# Fitting a nanobody to the helix and strand edge of a DUF1659 protein

The site on this DUF1659 domain-containing protein from Bacillaceae poses two chemical problems at once. A strand offers backbone groups that need well-aligned hydrogen-bond partners, while the helix beside it presents a mixture of greasy, aromatic and acidic side chains. A nanobody has to accommodate both surfaces in one pose. All structures and binding effects here are model predictions, and experiments might show something different.

Target sequence: MAQGMLKDTQMRLVFETGLNEKGEPVYKGKSFNNVKKDATIDQIYQAALAISGLCSYPLNAVERNDSLDVIA

Starting nanobody: QVQLVESGGGVVQPGRSLRLSCAASGFIDNIIFDGWYRQAPGKQRELVARIMSIGGTINYADSVKGRFTISRDNSKNTMYLQMNSLKPEDTAVYYCAAFIRINDNYARTHWGQGTQVTVSS

Predicted starting complex, target first:
């Protein structure tokens, strides 16, 4: 029976950085690897809020991306 | 589901005041008010006032400091923006913003529909 084992956790912050030719929002992501495996989305968004306070762009989203190894 | 509803916008002459309200409804345990943003036609949405900050400090854009006051009433799940000494440069659609935890892997900013503020003679 296959199981997933957590290999790595990345957090990705998505900022609104401008407008395109149609006047629609443009987004840019910043990724941070090597996030502690036991970090929660609540802890990650607290870090993102701190970073956004130093950034001129509005924070649009925070993602926690887990990479898992499949183990048979 | 969470909804943010702005109200209190309108057309006023320079030097006058308006008070904006942002009422949150739905499952509000997942909501943290961010603040107020504004967008003029053809421009990027910009921060006006932020109530959600590390260390408890309220932040204002330089262009509104001393004229605008952000506040919150937790018993009503409502955020306010008192706008005094309004200028034509303050003309924009004003949006409230809140940060919402969607699940254990994703959180996002949720925006209201916006309320128009027009300052003109």
């Amino acid at each position: 029976m296959a199981q997933g084992m957590l290999k790595d956790t990345q957090m990705r912050l998505v900022f609104e950085t401008g407008l395109n030719e149609k006047g629609e929002p443009v987004y840019k992501g910043k990724s941070f690897n090597n996030v502690k495996k036991d970090a929660t989305i609540d802890q990650i968004y607290q870090a993102a809020l701190a970073i956004s306070g130093l950034c001129s762009y509005p924070l649009n989203a925070v993602e926690r991306n887990d990479s898992l190894d499949v183990i048979a | 589901q969470v909804q943010l509803v702005e109200s209190g916008g309108g057309v006023v002459q320079p030097g006058r005041s308006l008070r904006l309200s942002c009422a949150a409804s739905g499952f509000i345990d997942n909501i943290i008010f961010d603040g107020w943003y504004r967008q003029a036609p053809g421009k990027q949405r910009e921060l006006v006032a932020r109530i959600m900050s590390i260390g408890g400090t309220i932040n204002y854009a330089d262009s509104v400091k001393g004229r605008f006051t952000i506040s919150r009433d937790n018993s009503k799940n409502t955020m306010y923006l008192q706008m005094n000494s309004l200028k034509p440069e303050d003309t924009a659609v004003y949006y409230c913003a809140a940060f919402i935890r969607i699940n254990d892997n994703y959180a996002r900013t949720h925006w209201g529909q916006g309320t128009q503020v027009t300052v003109s003679s």

Residues are numbered sequentially along each chain, without an antibody numbering scheme. At the start, the binder's CDR3 loop runs along the strand, where its Asn105, Ala107 and Thr109 form backbone hydrogen bonds with target Arg64, Val62 and Asn60, respectively. Binder Ile32, Met52 and Ile54 rest against the helix. This nanobody is the first working design, and each step is made from, and compared with, the working design of the moment.

## Step 1: D104Y and N105E

Together, D104Y and N105E are predicted to bind far worse. In the binder's CDR3, Asp104 only grazes target Ile41 and Arg64, while Asn105 pairs with the Arg64 backbone. The variant cannot be placed reliably, so the effects of the added ring and the relocated charge remain unresolved.

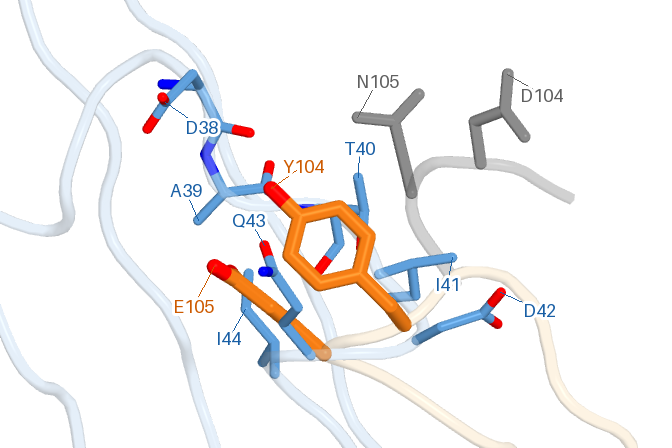
D104Y and N105E laid onto the earlier pose, with old side chains gray, new ones orange and target residues, including Ile41 and Asp42, blue. Only one of the repeated predictions is pictured each time, with dashes for its possible hydrogen bonds; the text follows the consensus of the predictions, so the two can differ.

## Step 2: F99W and N105D

The calculation strongly disfavors F99W with N105D. Binder Phe99 sits between helix and strand, against target Tyr45, Leu59 and Val62, and the variant has no dependable pose. Tryptophan may be too large for this space, though aspartate could also disturb the backbone pairing at binder position 105.

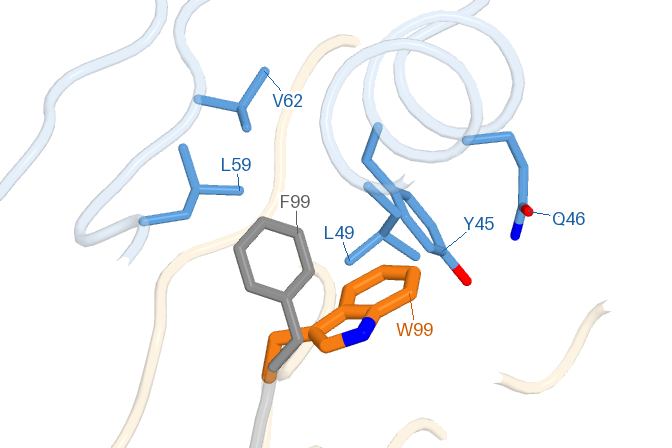
F99W laid onto the earlier pose, among target Tyr45, Leu49, Leu59 and Val62.

## Step 3: R101D

R101D leaves predicted binding about the same and is not kept. Binder Arg101 lies against target Ile41 and forms a salt bridge with Asp42. Aspartate instead touches target Tyr45 and hydrogen-bonds to it. One polar interaction may compensate for the other, even with the charge reversed.

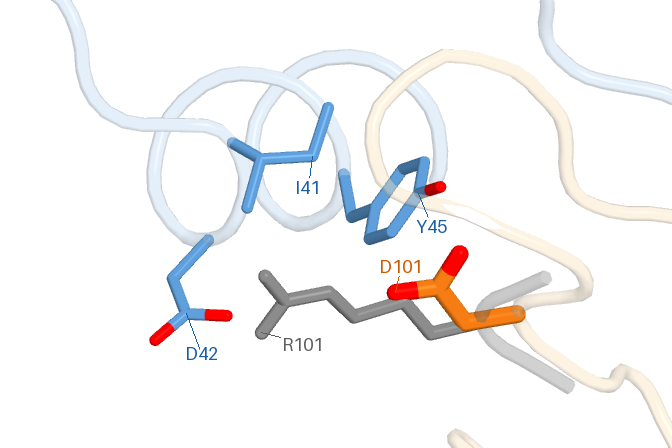
R101D beside target Ile41, Asp42 and Tyr45.

## Step 4: M52P and T109I

The predicted effect of M52P with T109I is negative. Binder Met52 in CDR2 contacts target Leu49, and binder Thr109 hydrogen-bonds to the backbones of target Leu59 and Asn60. No trustworthy arrangement emerges for the variant. Proline could distort CDR2, and isoleucine removes a hydroxyl, but neither is tested alone.

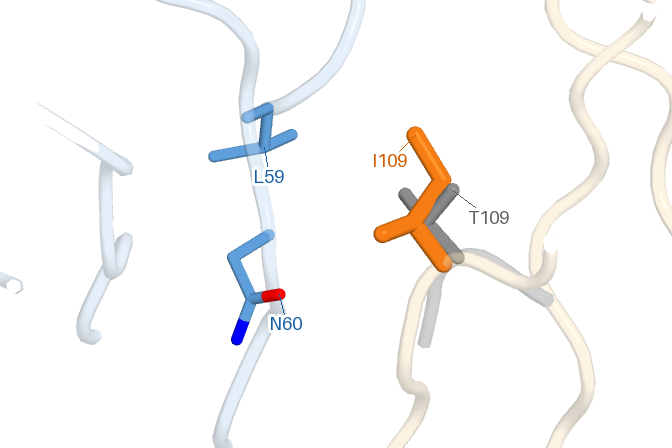
T109I next to target Leu59 and Asn60.

## Step 5: I54K and T109L

I54K with T109L makes little difference to the prediction, so the working design stands. Binder position 54 loses its contact with target Ala50, as does binder Arg108 with Ala61. Leu109 keeps the backbone bond to target Asn60 and replaces the hydrogen bond to Leu59 with packing, which suggests that the threonine hydroxyl is dispensable.

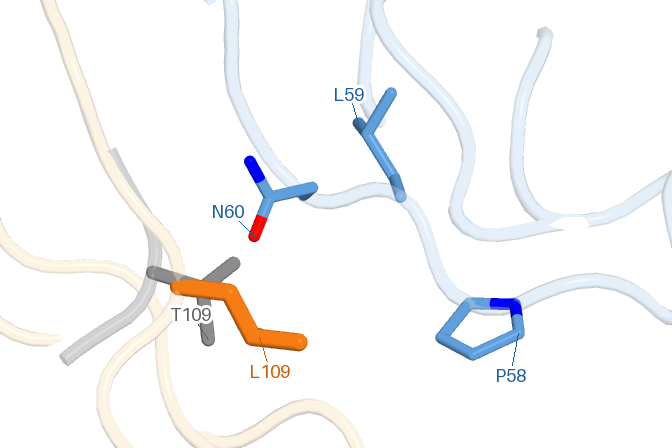
T109L with target Pro58, Leu59 and Asn60.

## Step 6: M52E

M52E is predicted to bind far better, and the variant becomes the working design. Glutamate lies against target Leu49, as methionine does, so the visible gains are elsewhere. Binder Arg50 now hydrogen-bonds to target Ser52 and the Leu49 backbone, and the binder's framework Gln44 meets target Tyr57.

One plausible reading is that glutamate's methylene groups preserve the greasy contact while its carboxylate steers the nearby Arg50 toward the helix.

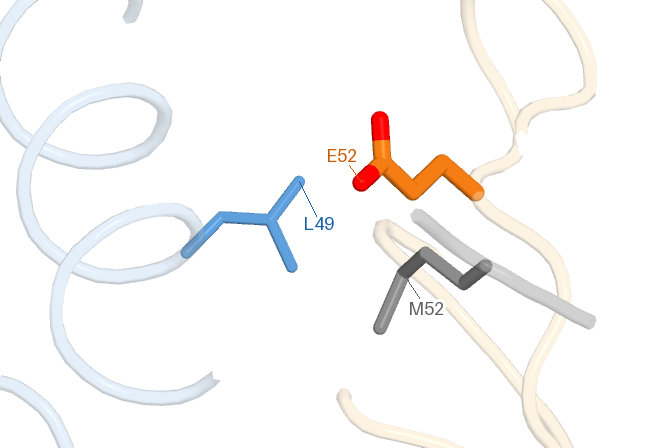
M52E against target Leu49.

## Step 7: F33Y and N105Y

The calculation is indifferent to F33Y with N105Y, and neither is adopted. Either ring at binder position 33 in CDR1 touches target Leu49. Tyr105 retains the backbone bond with target Arg64 and adds packing against it, to no evident benefit. Main-chain pairing can survive a considerable change of side chain.

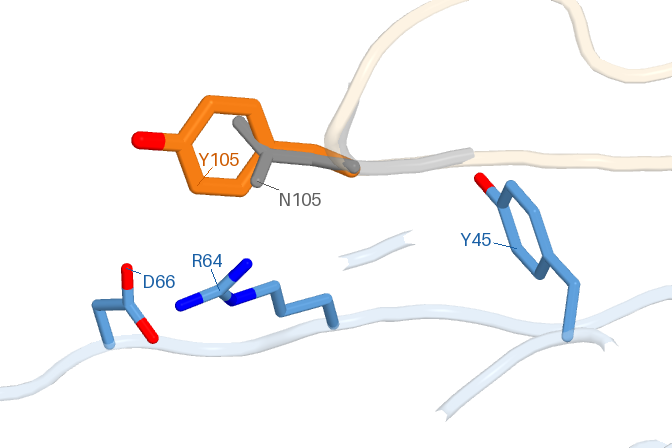
N105Y near target Tyr45, Arg64 and Asp66.

## Step 8: R101K

With R101K, predicted binding is essentially unchanged, and arginine stays. Lysine keeps the contact with target Tyr45 but lacks the salt bridge to Asp42, and binder Gln44 loses touch with target Gly18. As in step 3, that particular salt bridge appears replaceable.

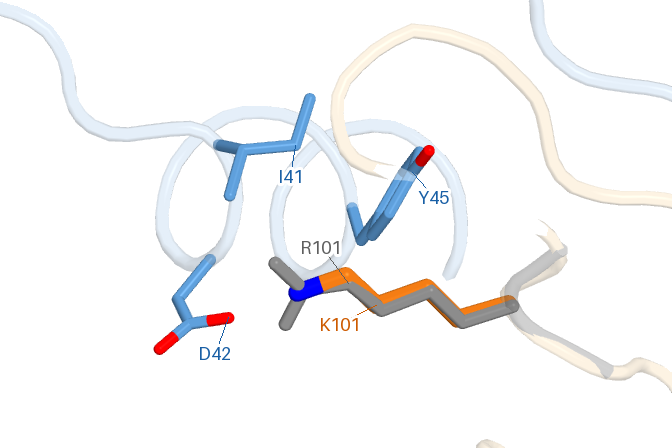
R101K alongside target Ile41, Asp42 and Tyr45.

## Step 9: E52D and Y106S

E52D with Y106S has a strongly negative predicted effect. The shorter Asp52 no longer holds target Leu49. Binder Tyr106 covers target Ala61 and Glu63 and hydrogen-bonds through its backbone to Tyr45, whereas serine keeps only the Glu63 contact.

Binder Phe33 and Gln44 also lose contacts, while Ile54 and Phe99 gain some. The interface seems to shift, and either shortened side chain could be responsible.

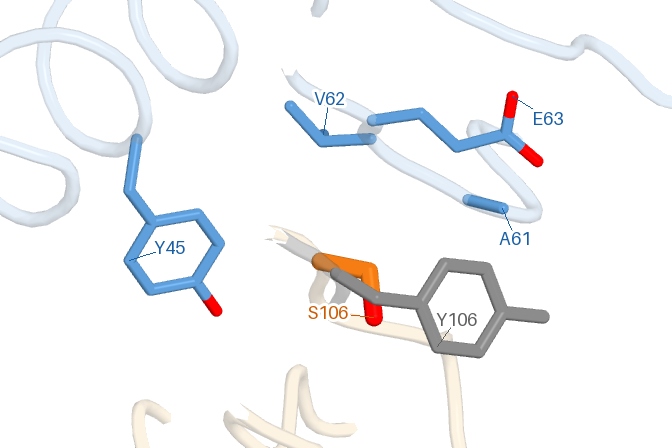
Y106S with target Tyr45, Ala61, Val62 and Glu63.

## Step 10: N103M and Y106T

Combining N103M and Y106T is heavily disfavored by the calculation. Both original binder residues use their backbones to hydrogen-bond to target Tyr45, and the variant's placement is uncertain. Losing the Tyr106 ring is common to this step and the previous one, which hints at its value without isolating it.

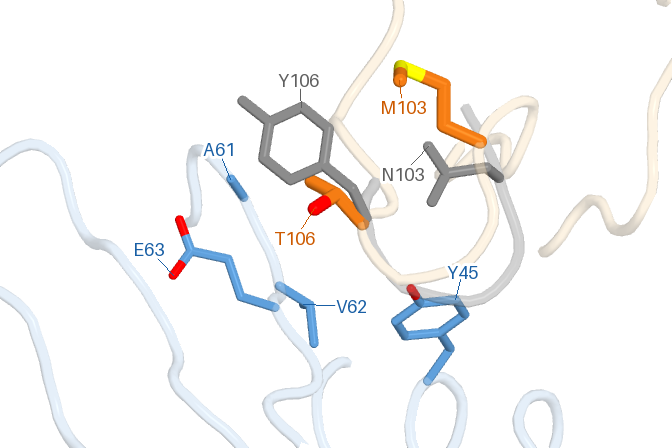
Y106T and N103M near target Tyr45, Ala61, Val62 and Glu63.

## Step 11: I54T

I54T is predicted to bind worse. In the working design, CDR2 residue Ile54 only brushes target Gln46, and threonine makes no lasting contact. The contacts do not explain this loss, particularly as lysine is tolerated here in step 5.

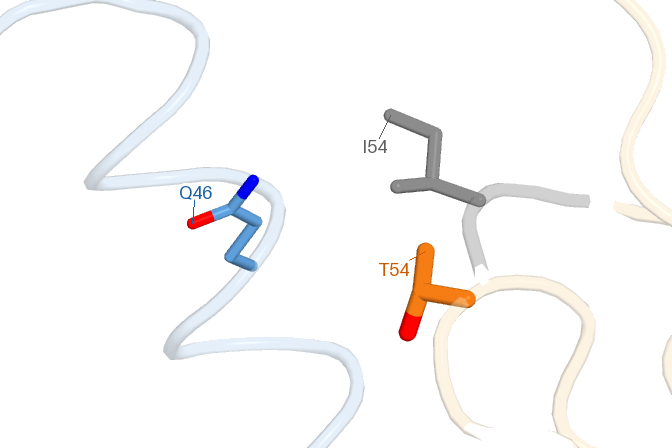
I54T beside target Gln46.

## Step 12: R108E

The predicted effect of R108E is neutral, and it is set aside. Binder Arg108 leans on target Ala61, while glutamate only skims Asn60 and Ala61. Tolerance of the opposite charge suggests that this CDR3 side chain contributes little electrostatically.

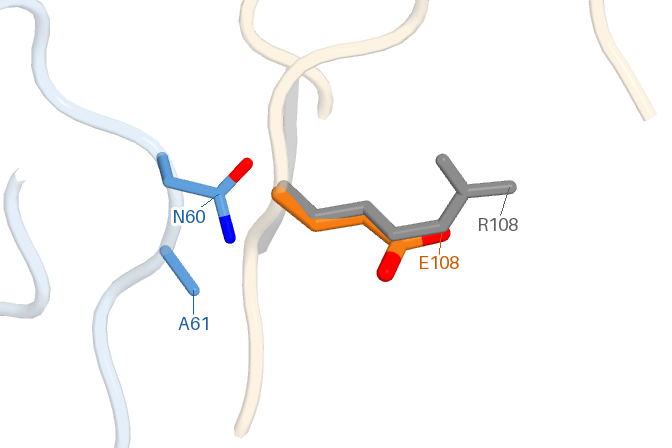
R108E by target Asn60 and Ala61.

## Step 13: R50L and T109Y

Predicted binding falls sharply with R50L and T109Y. Leucine cannot make binder Arg50's side-chain hydrogen bonds to target Leu49 and Ser52, and tyrosine puts a large ring where binder Thr109 meets target Leu59 and Asn60. Either could matter, and the variant has no reliable pose to distinguish them.

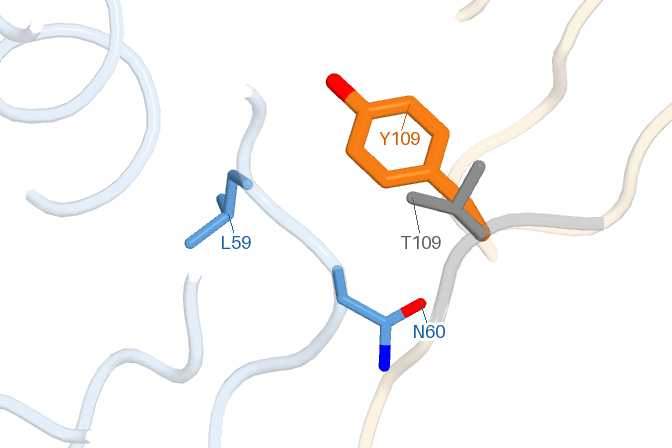
T109Y at target Leu59 and Asn60.

## Step 14: I32L and T109M

I32L with T109M is favored by the calculation, and both substitutions join Glu52 in the working design. Leu32 in CDR1 keeps the contact with target Tyr45. Met109 gives up the hydrogen bond to target Leu59 but retains packing and backbone pairing with Asn60.

New contacts form between binder Phe33 and target Leu59, binder Phe99 and target Leu49, and binder Asp104 and target Ile41. Replacing two beta-branched residues may let the loops settle more closely, although the credit belongs to the pair.

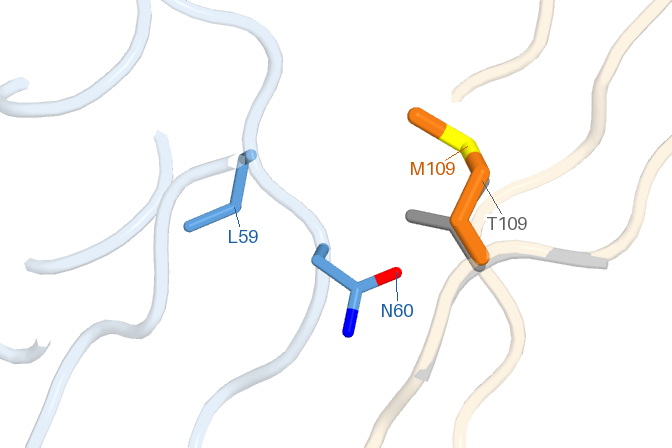
T109M beside target Leu59 and Asn60.

## Step 15: R101L

R101L is predicted to bind much worse. Leucine still touches target Tyr45 but cannot form the salt bridge with Asp42. Binder Asn103 loses its backbone hydrogen bond to target Tyr45, and binder Phe33 and Asp104 part from target Leu59 and Ile41.

Since aspartate and lysine are tolerated in earlier designs without the bridge, the likelier problem is a purely hydrophobic side chain unsettling this part of CDR3.

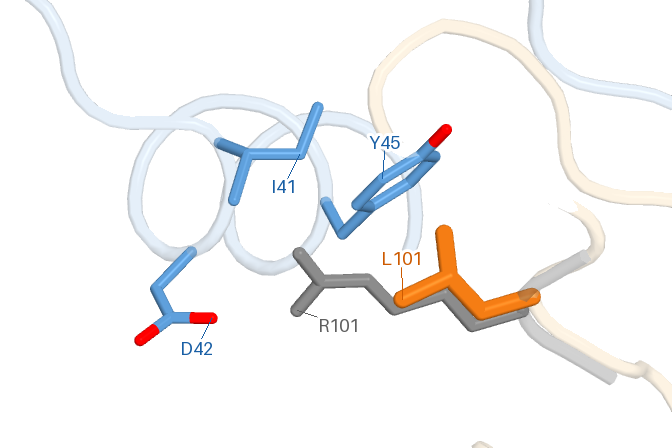
R101L with target Ile41, Asp42 and Tyr45.

## Step 16: R50M and R101V

For R50M with R101V, the predicted effect is large and negative. Met50 lacks arginine's hydrogen bonds to the helix and scarcely reaches target Leu49. Val101 keeps target Tyr45 but loses Asp42, and the packing gained in step 14 disappears. This fits a need for polar groups at these binder positions, without separating their contributions.

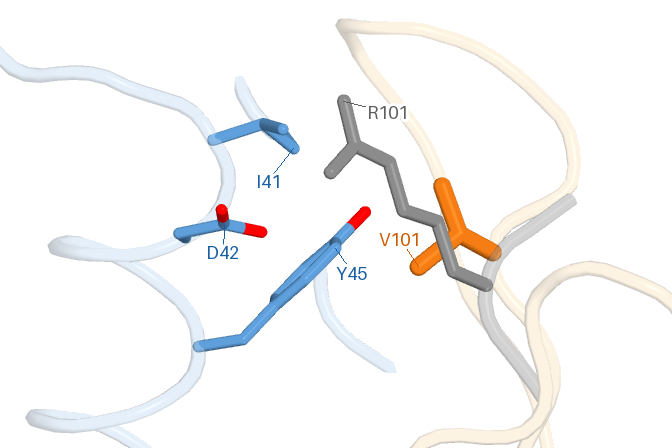
R101V near target Ile41, Asp42 and Tyr45.

## Step 17: N103S

N103S hardly moves the prediction and is not carried forward. Serine preserves the hydrogen bond to target Tyr45, presumably because it comes from the binder's backbone. Binder Phe33 loses its contact with target Leu59 at no apparent cost.

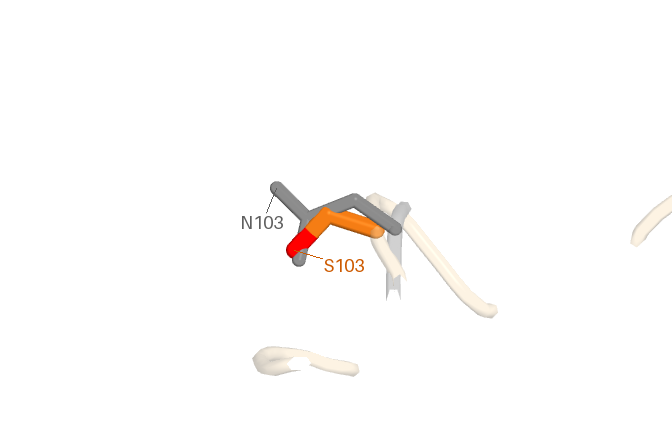
N103S, with no target residue close enough to be drawn.

## Step 18: F99Y

The calculation strongly disfavors F99Y. Binder Phe99 now nestles among target Leu49, Leu59, Ala61 and Val62, all nonpolar, while the tyrosine variant finds no convincing pose. The only addition is a hydroxyl, which may crowd the pocket or be buried without a hydrogen-bond partner.

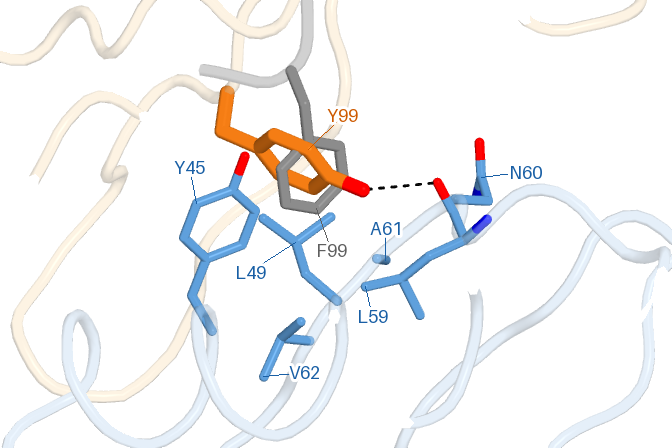
F99Y among target Tyr45, Leu49, Leu59, Ala61 and Val62.

## Step 19: M109F

M109F is predicted to bind far worse. Binder Met109 rests on target Asn60 and pairs with its backbone, but with phenylalanine the complex cannot be modelled with confidence. A rigid ring may not fit where a flexible chain does, which would also agree with the tyrosine variant in step 13.

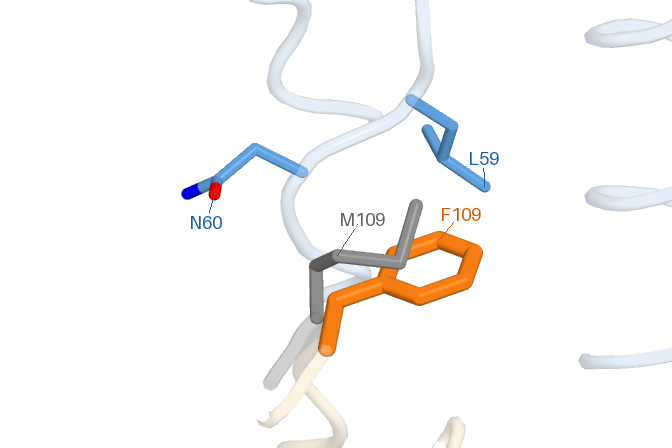
M109F next to target Leu59 and Asn60.

## The resulting design

The best design is the one from step 14, carrying I32L, M52E and T109M. It is predicted to bind far better than the starting nanobody, and its interface is modelled with confidence.

Final nanobody: QVQLVESGGGVVQPGRSLRLSCAASGFIDNILFDGWYRQAPGKQRELVARIESIGGTINYADSVKGRFTISRDNSKNTMYLQMNSLKPEDTAVYYCAAFIRINDNYARMHWGQGTQVTVSS

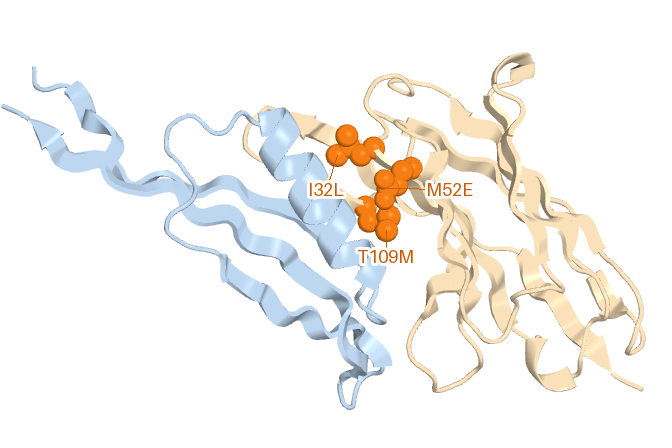
The whole final complex, with the target pale blue, the binder pale orange and the I32L, M52E and T109M side chains as orange spheres.

## What this target wants from a binder

The predictions favor a nonpolar center with polar groups around it. Binder Phe99 fills the patch formed by target Leu49, Leu59, Ala61 and Val62, with Phe33 alongside and Leu32 on target Tyr45. On the helix, the clearest gain comes from glutamate at binder position 52, accompanied by hydrogen bonds from Arg50. Position 101 accepts arginine, lysine or aspartate in the designs tested, so being charged seems to matter more than the sign.

Along the strand, the favored arrangement pairs the backbones of binder positions 105, 107 and 109 with the target. Methionine suits 109 in combination with Leu32, and Tyr106 is probably worth keeping, while positions 103 and 108 tolerate the single substitutions tried. The framework also contributes, though it is never varied: binder Tyr37 meets target Pro58, and binder Gln44 and Arg45 engage target Glu16.

The calculations argue against tyrosine at binder position 99, phenylalanine at 109, leucine at 101 and threonine at 54. With less certainty, because the substitutions come in pairs, they also disfavor tryptophan at 99, hydrophobic replacements for Arg50, proline or aspartate at 52, and small residues at 106.